Interviewer: The target is a carrier domain-containing protein from Nocardioidaceae.

Target sequence: MTIDTTEATLDRVGEAITDVIGPDHSAGTLTADTLLFGSLPELDSLALVELITVLEDRFGFEMDEDDINAEVFESVGSLAEYVGAQLG

Starting binder: SEEEEIIKEYFREAKKRIRERLPELKRNVRDRKARRKARKALRKDILEELAAEVSEEVRPYFEYFLVFLAAVAYVLSLN

The predicted pose of the binder on its target:
Amino acid sequence: MTIDTTEATLDRVGEAITDVIGPDHSAGTLTADTLLFGSLPELDSLALVELITVLEDRFGFEMDEDDINAEVFESVGSLAEYVGAQLG
Amino acid sequence: SEEEEIIKEYFREAKKRIRERLPELKRNVRDRKARRKARKALRKDILEELAAEVSEEVRPYFEYFLVFLAAVAYVLSLN
């Protein structure tokens, strides 16, 4: 799989989120507009660390700790945009 | 700053422990729902380990790490 489109990245980021918080929330409802912490109550503080680890391993980048902020982690879409930008 | 570097060190240590233990957890727990519960327990165990390892002299910096993680989750949850 190549990471070369926003749609493919969005799908893969959604899969990573589902792995961290469970499949019950992924039954066809994760979209770019889904708020990470407002709509996904199981995504607690240390789950954020695990999500970052999963993303780094699956996409092959290392997240800059200065980029761990509310803007990047606002929604599934904003996180996917960040990940796509890291891949080029 | 010194505070930022210590927060980053705890963040890196947490990631390291997740990377060390998550593959074995996935091999040992095949059911997706059970695996998710085990991952949540693993995260809690790691946090408790880090908290127990903190000496009094570095405890304020560990508390900054906890506040940082909670602040991100809390700010986003208000929306």

Designer: All structures and binding effects here are model predictions, so experiments might show something different.

Interviewer: What happens with Leu69Met + Leu76Glu, in the binder's fourth helix?

Designer: Leu69 rests on target Ser45 and Val49, and Leu76 on target Phe37, Ala70 and Phe73. The ranking is essentially unchanged, so the starting binder remains the working design. Met69 only grazes Ser45 and Glu76 has no steady partner; the contacts don't explain why this costs so little.

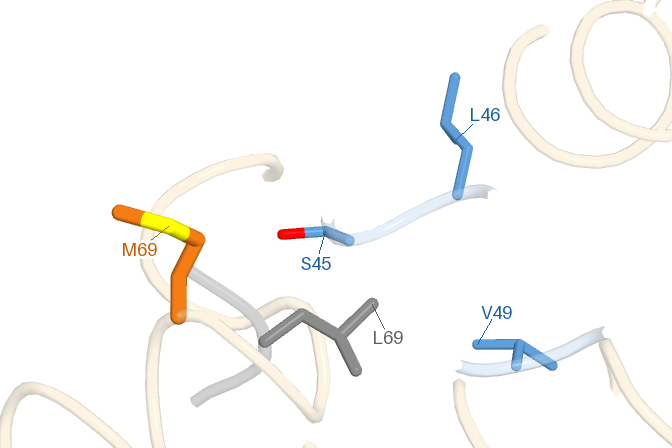
Leu69Met is shown with target Ser45, Leu46 and Val49, the old side chain gray, the new one orange and target residues blue. Dashes in these pictures mark polar contacts in a single prediction; the text goes by what most predictions agree on, which may be fewer bonds.

Interviewer: And Ala73Val, in the same helix?

Designer: Ala73 lies against target Phe37. Predicted affinity increases, and this becomes the working design. Val73 meets target Leu43, while binder Arg43 gains a salt bridge to target Asp44 and binder Ile46 reaches target Leu46. The larger nonpolar side chain probably fills the space better.

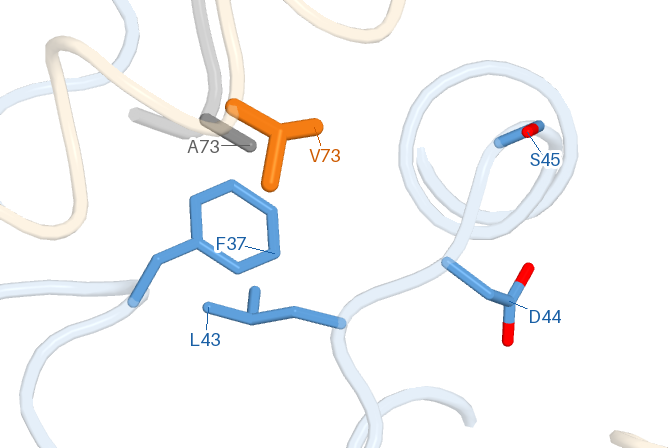
Ala73Val is shown with target Phe37, Leu43, Asp44 and Ser45.

Interviewer: What about Arg39Glu + Leu76Met?

Designer: Arg39, in helix 2, hydrogen-bonds to target Asp19's backbone and pairs with target Glu50. Leu76 still covers target Phe37, Ala70 and Phe73. The variant ranks far worse and is dropped. It has no reliable bound arrangement. Glutamate could repel those two acids, though the methionine may also contribute.

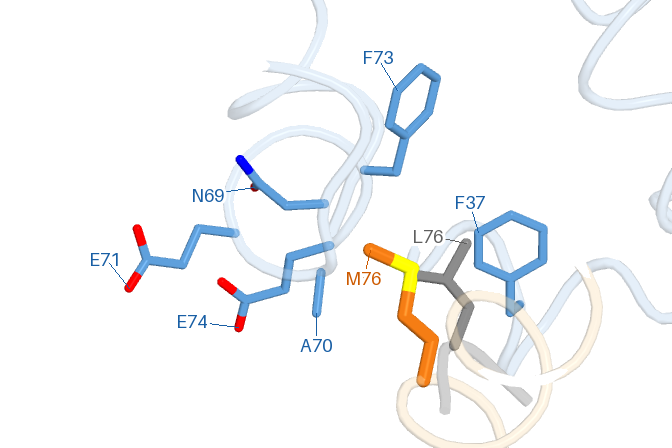
Leu76Met appears with target Phe37, Ala70 and Phe73.

Interviewer: How does Phe11Met + Lys40Gln + Arg43Phe fare?

Designer: Phe11, in helix 1, touches target Val49, Glu65 and Ile68. In helix 2, Lys40 brushes target Glu42 and Asp44, while Arg43 bridges to target Asp44 and Glu50 and lies over Leu46 and Ala47. Predicted affinity decreases sharply, so the working design stays. The variant cannot be placed with confidence. Losing two positive charges near acids and an aromatic ring could each matter.

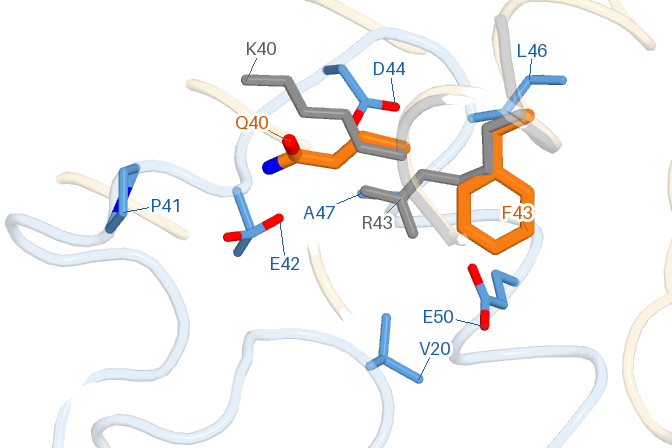
Arg43Phe and Lys40Gln are overlaid on the earlier pose, near target Glu42, Asp44, Leu46 and Glu50.

Interviewer: What does Leu47Arg + Leu69Pro do?

Designer: Leu47, in helix 2, skims target Ser45 and Leu46, and Leu69 sits on target Val49. The pair ranks higher and is carried forward. The binder shifts position, with Arg47 forming a salt bridge to target Asp44 and Pro69 nestling against target Phe37, Asp44 and Leu48. Binder Arg43 gives up its own bridge to Asp44. The added charge plausibly suits this acidic surface, and proline is often tolerated near a helix's start, but neither mutation can be credited alone.

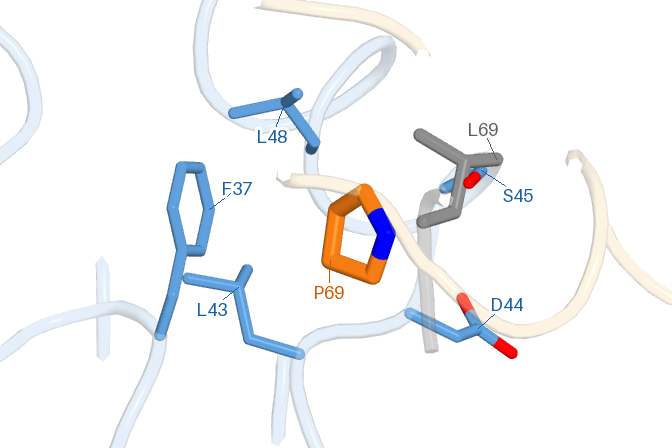
Leu69Pro is shown with target Phe37, Asp44 and Leu48, the old binder overlaid on the new pose.

Interviewer: And Phe11Tyr by itself?

Designer: Phe11 now contacts target Val49, Ile52, Glu65 and Ile68. Predicted affinity holds about level, and phenylalanine stays. Tyrosine keeps all those partners except Ile52, suggesting that either aromatic ring can serve here.

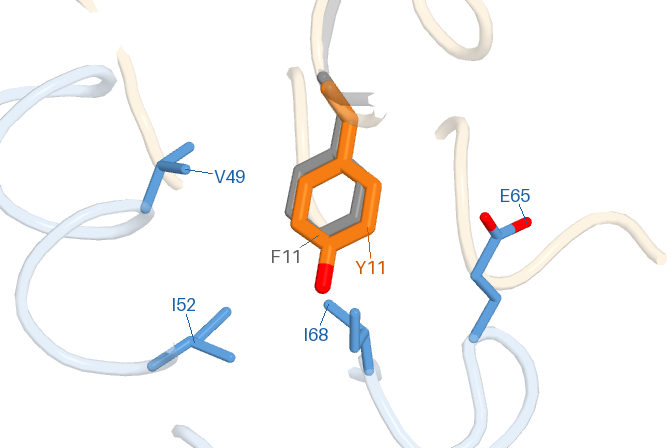
Phe11Tyr appears among target Val49, Ile52, Glu65 and Ile68.

Interviewer: What comes of Phe11Asp + Arg36Phe?

Designer: Phe11 has those same partners. Arg36, in helix 2, pairs with target Asp19 and leans on target Gly22 and Pro23. This ranks far lower and is discarded. Asp11 loses the ring's packing and sits near target Glu65, while Phe36 touches target Val20, Ile21 and Gly22. Repulsion between acids, lost packing and the missing salt bridge are all plausible causes.

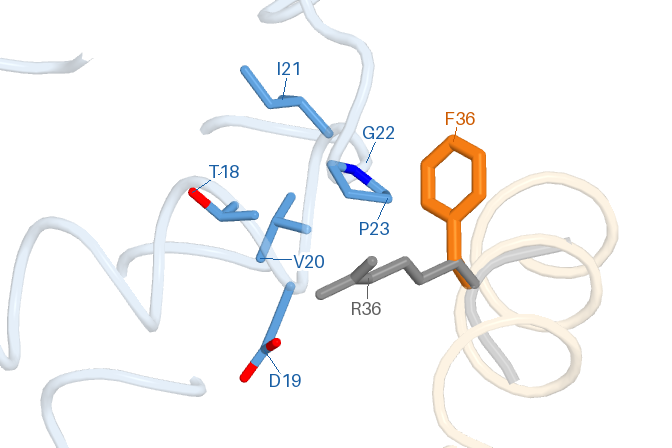
Arg36Phe is shown beside target residues Thr18 through Pro23.

Interviewer: Back in helix 4, what about Ala70Gly + Val73Ile?

Designer: Both old residues touch target Phe37, and Val73 also meets target Ile68 and Asn69. Predicted affinity decreases, so neither mutation is kept. Ile73 adds target Leu48 and Phe73, but Gly70 loses its contact, and binder Asn79 loses a hydrogen bond to target Asp66. Glycine may loosen the helix, or isoleucine may crowd the site.

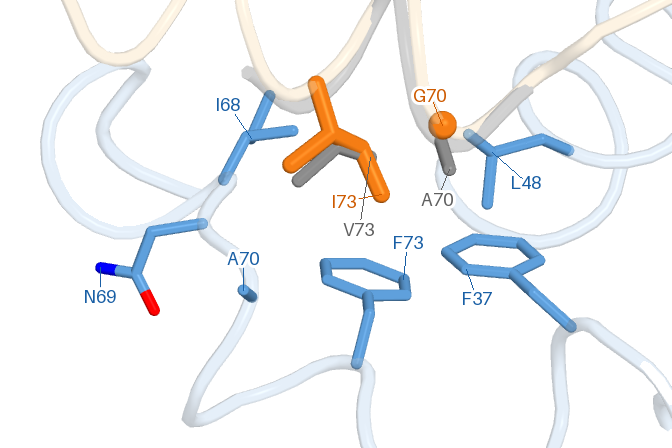
Val73Ile and Ala70Gly appear with target Phe37, Leu48, Ile68, Asn69 and Phe73.

Interviewer: How does the round with Leu66Arg + Ser77Thr go?

Designer: Leu66, in helix 3, lightly touches target Asp44, Ser45 and Leu46; Ser77, in helix 4, rests on target Asn69. It ranks worse, leaving the working design in place. Arg66 only brushes the target, forming no salt bridge, while Thr77 hydrogen-bonds to target Ala70's backbone. Binder Pro69 loses target Leu48 and binder Val73 loses target Ile68, which may outweigh that gain.

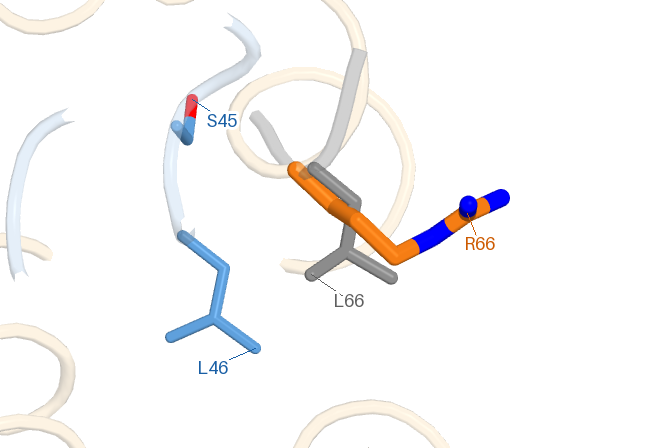
Leu66Arg is shown beside target Ser45 and Leu46.

Interviewer: And Arg43Ala + Ala70Met + Leu76Ile?

Designer: On the target, binder Arg43 hydrogen-bonds to Val20's backbone, pairs with Glu50 and covers Leu46 and Ala47. Binder Ala70 touches target Phe37, and Leu76 target Ile68. There is a large decrease in predicted affinity, and the set is dropped. Ala43 retains only Leu46, whereas Met70 and Ile76 keep their positions' partners. That points toward the lost arginine without isolating it.

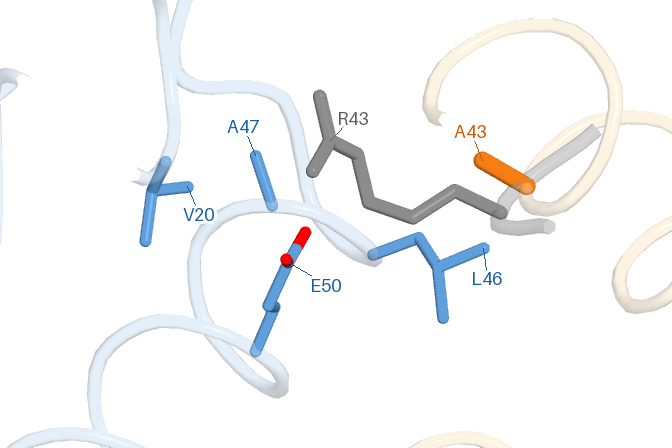
Arg43Ala appears with target Val20, Leu46, Ala47 and Glu50.

Interviewer: What about Leu66Asp + Ala70Thr?

Designer: Leu66 skims target Asp44 through Leu46, and binder Ala70 lies on target Phe37. The pair ranks lower and is set aside. Thr70 keeps Phe37, but Asp66 has no lasting contact, and binder Pro69 loses target Phe37 and Leu48. An acid near target Asp44 may be unwelcome, though arginine here also accompanies a decline, so losing leucine could be the common cause.

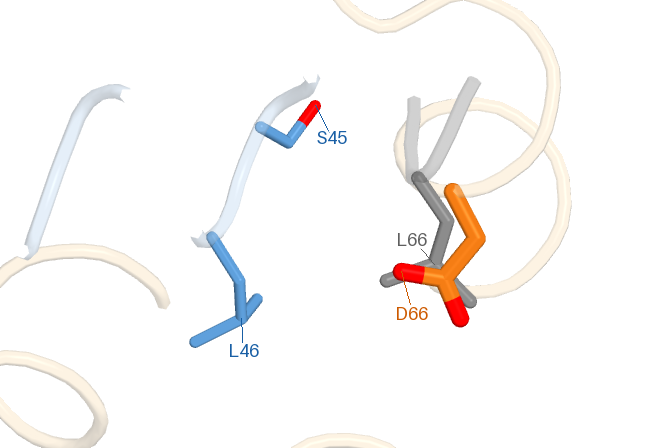
Leu66Asp is shown with target Ser45 and Leu46.

Interviewer: What does Arg12Asn do in helix 1?

Designer: Arg12 lies against target Glu65 in a salt bridge. The ranking hardly moves, and arginine stays. Asn12 only grazes Glu65 and binder Arg47 loses its bridge, while binder Arg19 gains one to target Glu62. These changes may offset one another.

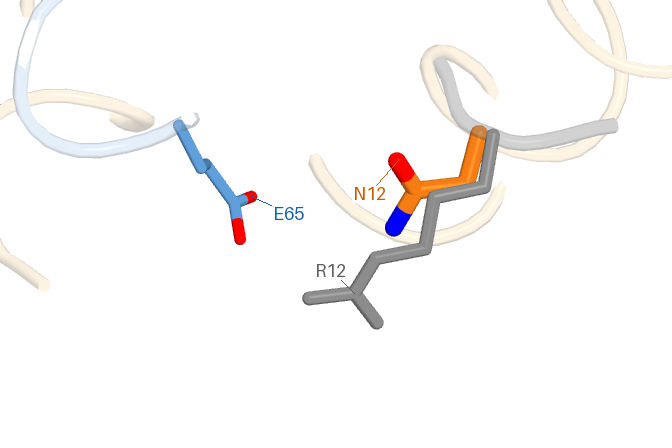
Arg12Asn appears next to target Glu65.

Interviewer: And Arg12Val + Ile18Pro?

Designer: Arg12 has that same bridge, and Ile18 presses on target Val49, Glu50 and Thr53. Ranking far worse, the variant is rejected. No dependable pose emerges. Proline within helix 1 probably disrupts both backbone and packing, especially since position 12 tolerates asparagine, although valine there is untested alone.

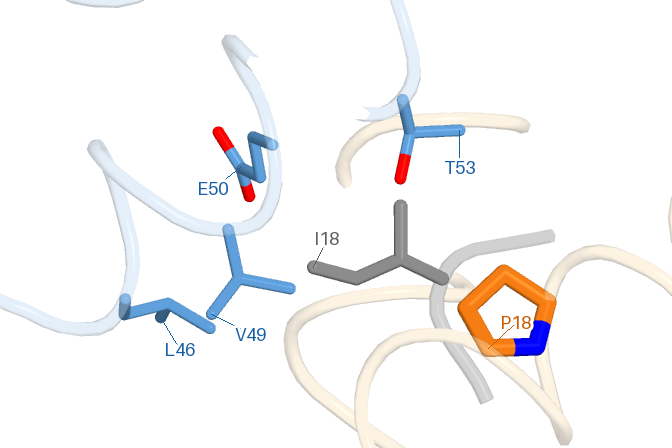
Ile18Pro is shown with target Leu46, Val49, Glu50 and Thr53.

Interviewer: How about Arg36Lys + Phe65His?

Designer: Arg36 engages target Asp19, Gly22 and Pro23, while Phe65, in helix 3, makes a backbone hydrogen bond to target Ser45. Predicted affinity decreases, and both old residues stay. His65 preserves the bond; Lys36 keeps Gly22 but pairs with target Asp24 instead. Arginine may fit this site better, or histidine may support the binder's fold less well.

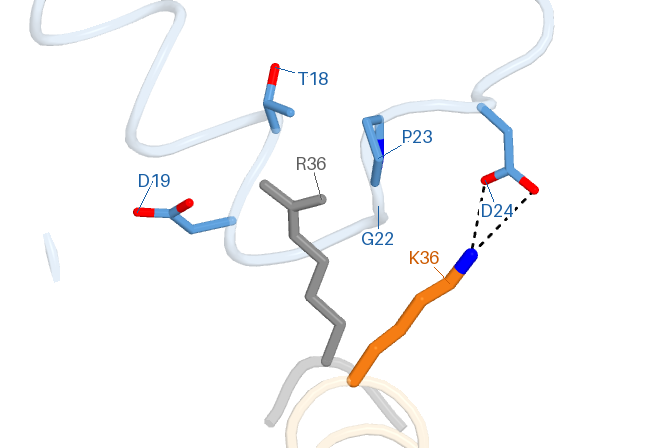
Arg36Lys appears with target Asp19, Gly22, Pro23 and Asp24.

Interviewer: What happens with Val67Ala + Ala70Glu?

Designer: Val67, in helix 3, just reaches target Asp44 and Ser45, and binder Ala70 contacts target Phe37. This ranks better and becomes the working design. Ala67 grazes Ser45, Glu70 still touches Phe37, and farther away binder Lys26 gains a salt bridge to target Asp57. That bridge may help, but the local contacts don't explain the gain.

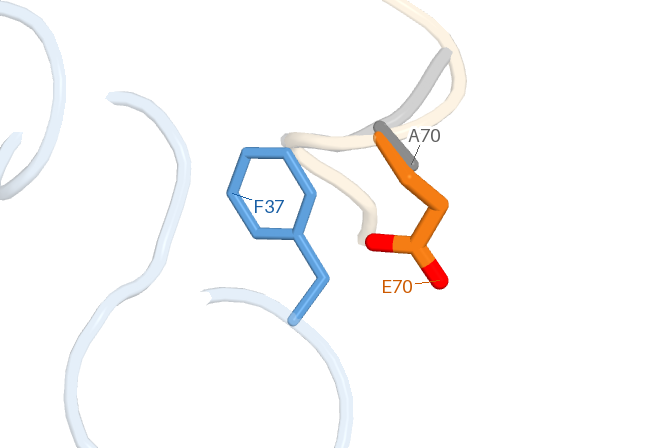
Ala70Glu is shown beside target Phe37.

Interviewer: And Tyr10Leu + Leu42Met + Tyr64Ala?

Designer: These sit in helices 1, 2 and 3, and none of the old residues steadily touches the target. Predicted affinity increases, so all three are kept. Met42 now reaches target Glu50, while Leu10 and Ala64 remain off the interface. Flexible methionine may improve the fit, or the binder's own packing may benefit; this round cannot separate the two.

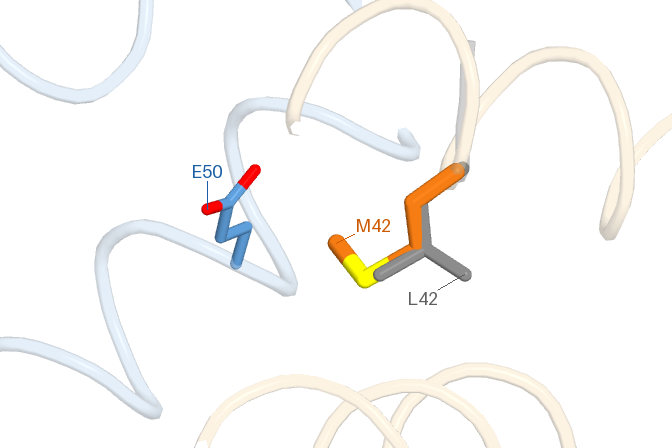
Leu42Met appears beside target Glu50.

Interviewer: What about Ala14Met + Val29Ser?

Designer: Ala14, in helix 1, sits against target Val49, while Val29 lies in a binder loop without steady target contact. The variant ranks lower and is not kept. Met14 meets target Leu46 instead, Ser29 finds no partner, and binder Arg36 loses its bridge to target Asp19. The bulkier residue may nudge the binder out of place.

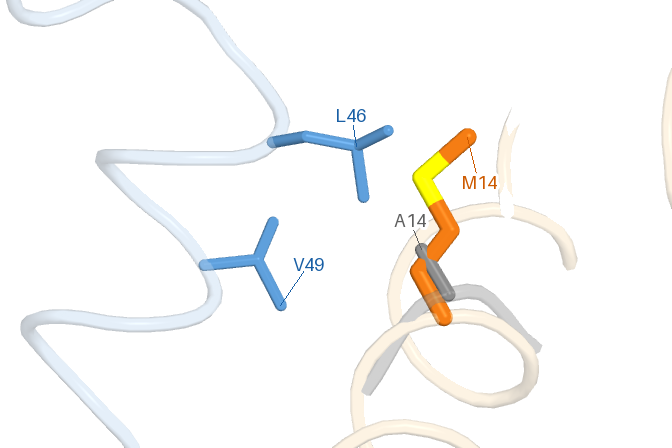
Ala14Met is shown with target Leu46 and Val49.

Interviewer: Which design ranks best overall?

Designer: The one carrying Tyr10Leu + Leu42Met + Leu47Arg + Tyr64Ala + Val67Ala + Leu69Pro + Ala70Glu + Ala73Val. It ranks far better than the start, and its interface is predicted with confidence.

Final binder: SEEEEIIKELFREAKKRIRERLPELKRNVRDRKARRKARKAMRKDIREELAAEVSEEVRPYFEAFLAFPEAVVYVLSLN

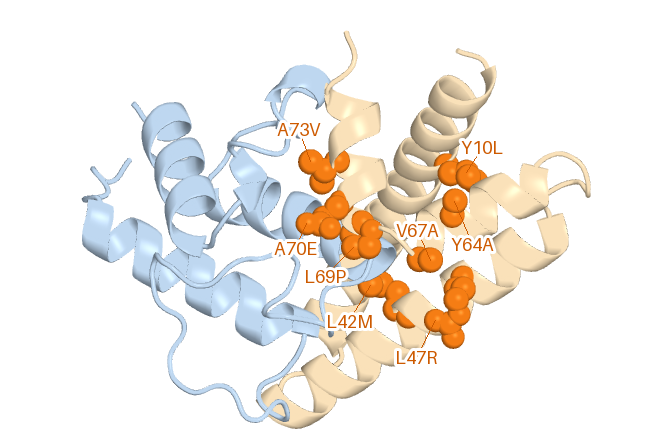
The whole final complex is shown with the target pale blue, the binder pale orange and side chains that differ from the start as orange spheres.

Interviewer: So what does this target want from a binder?

Designer: The predictions favor positive charges around a nonpolar center. Binder Arg36 pairs with target Asp19, and binder Arg39 and Arg43 with target Glu50. Every variant replacing one of these ranks lower, though always alongside other mutations. Binder Lys15, Arg19 and Lys26 add bridges to target Glu56 and Asp57, whereas binder Arg12 appears less essential.

Against the target helix bearing Val49, the favored binder has an aromatic ring at 11, isoleucine at 18 and probably a small residue at 14. Around target Phe37, it has proline at 69 and valine at 73, the only mutation that raises predicted affinity when tried alone. Binder Leu66, which ends up on target Leu46, also seems worth keeping.

The predictions argue against acids at binder positions 11 and 39, either charge at 66, proline inside helix 1, and possibly glycine at 70.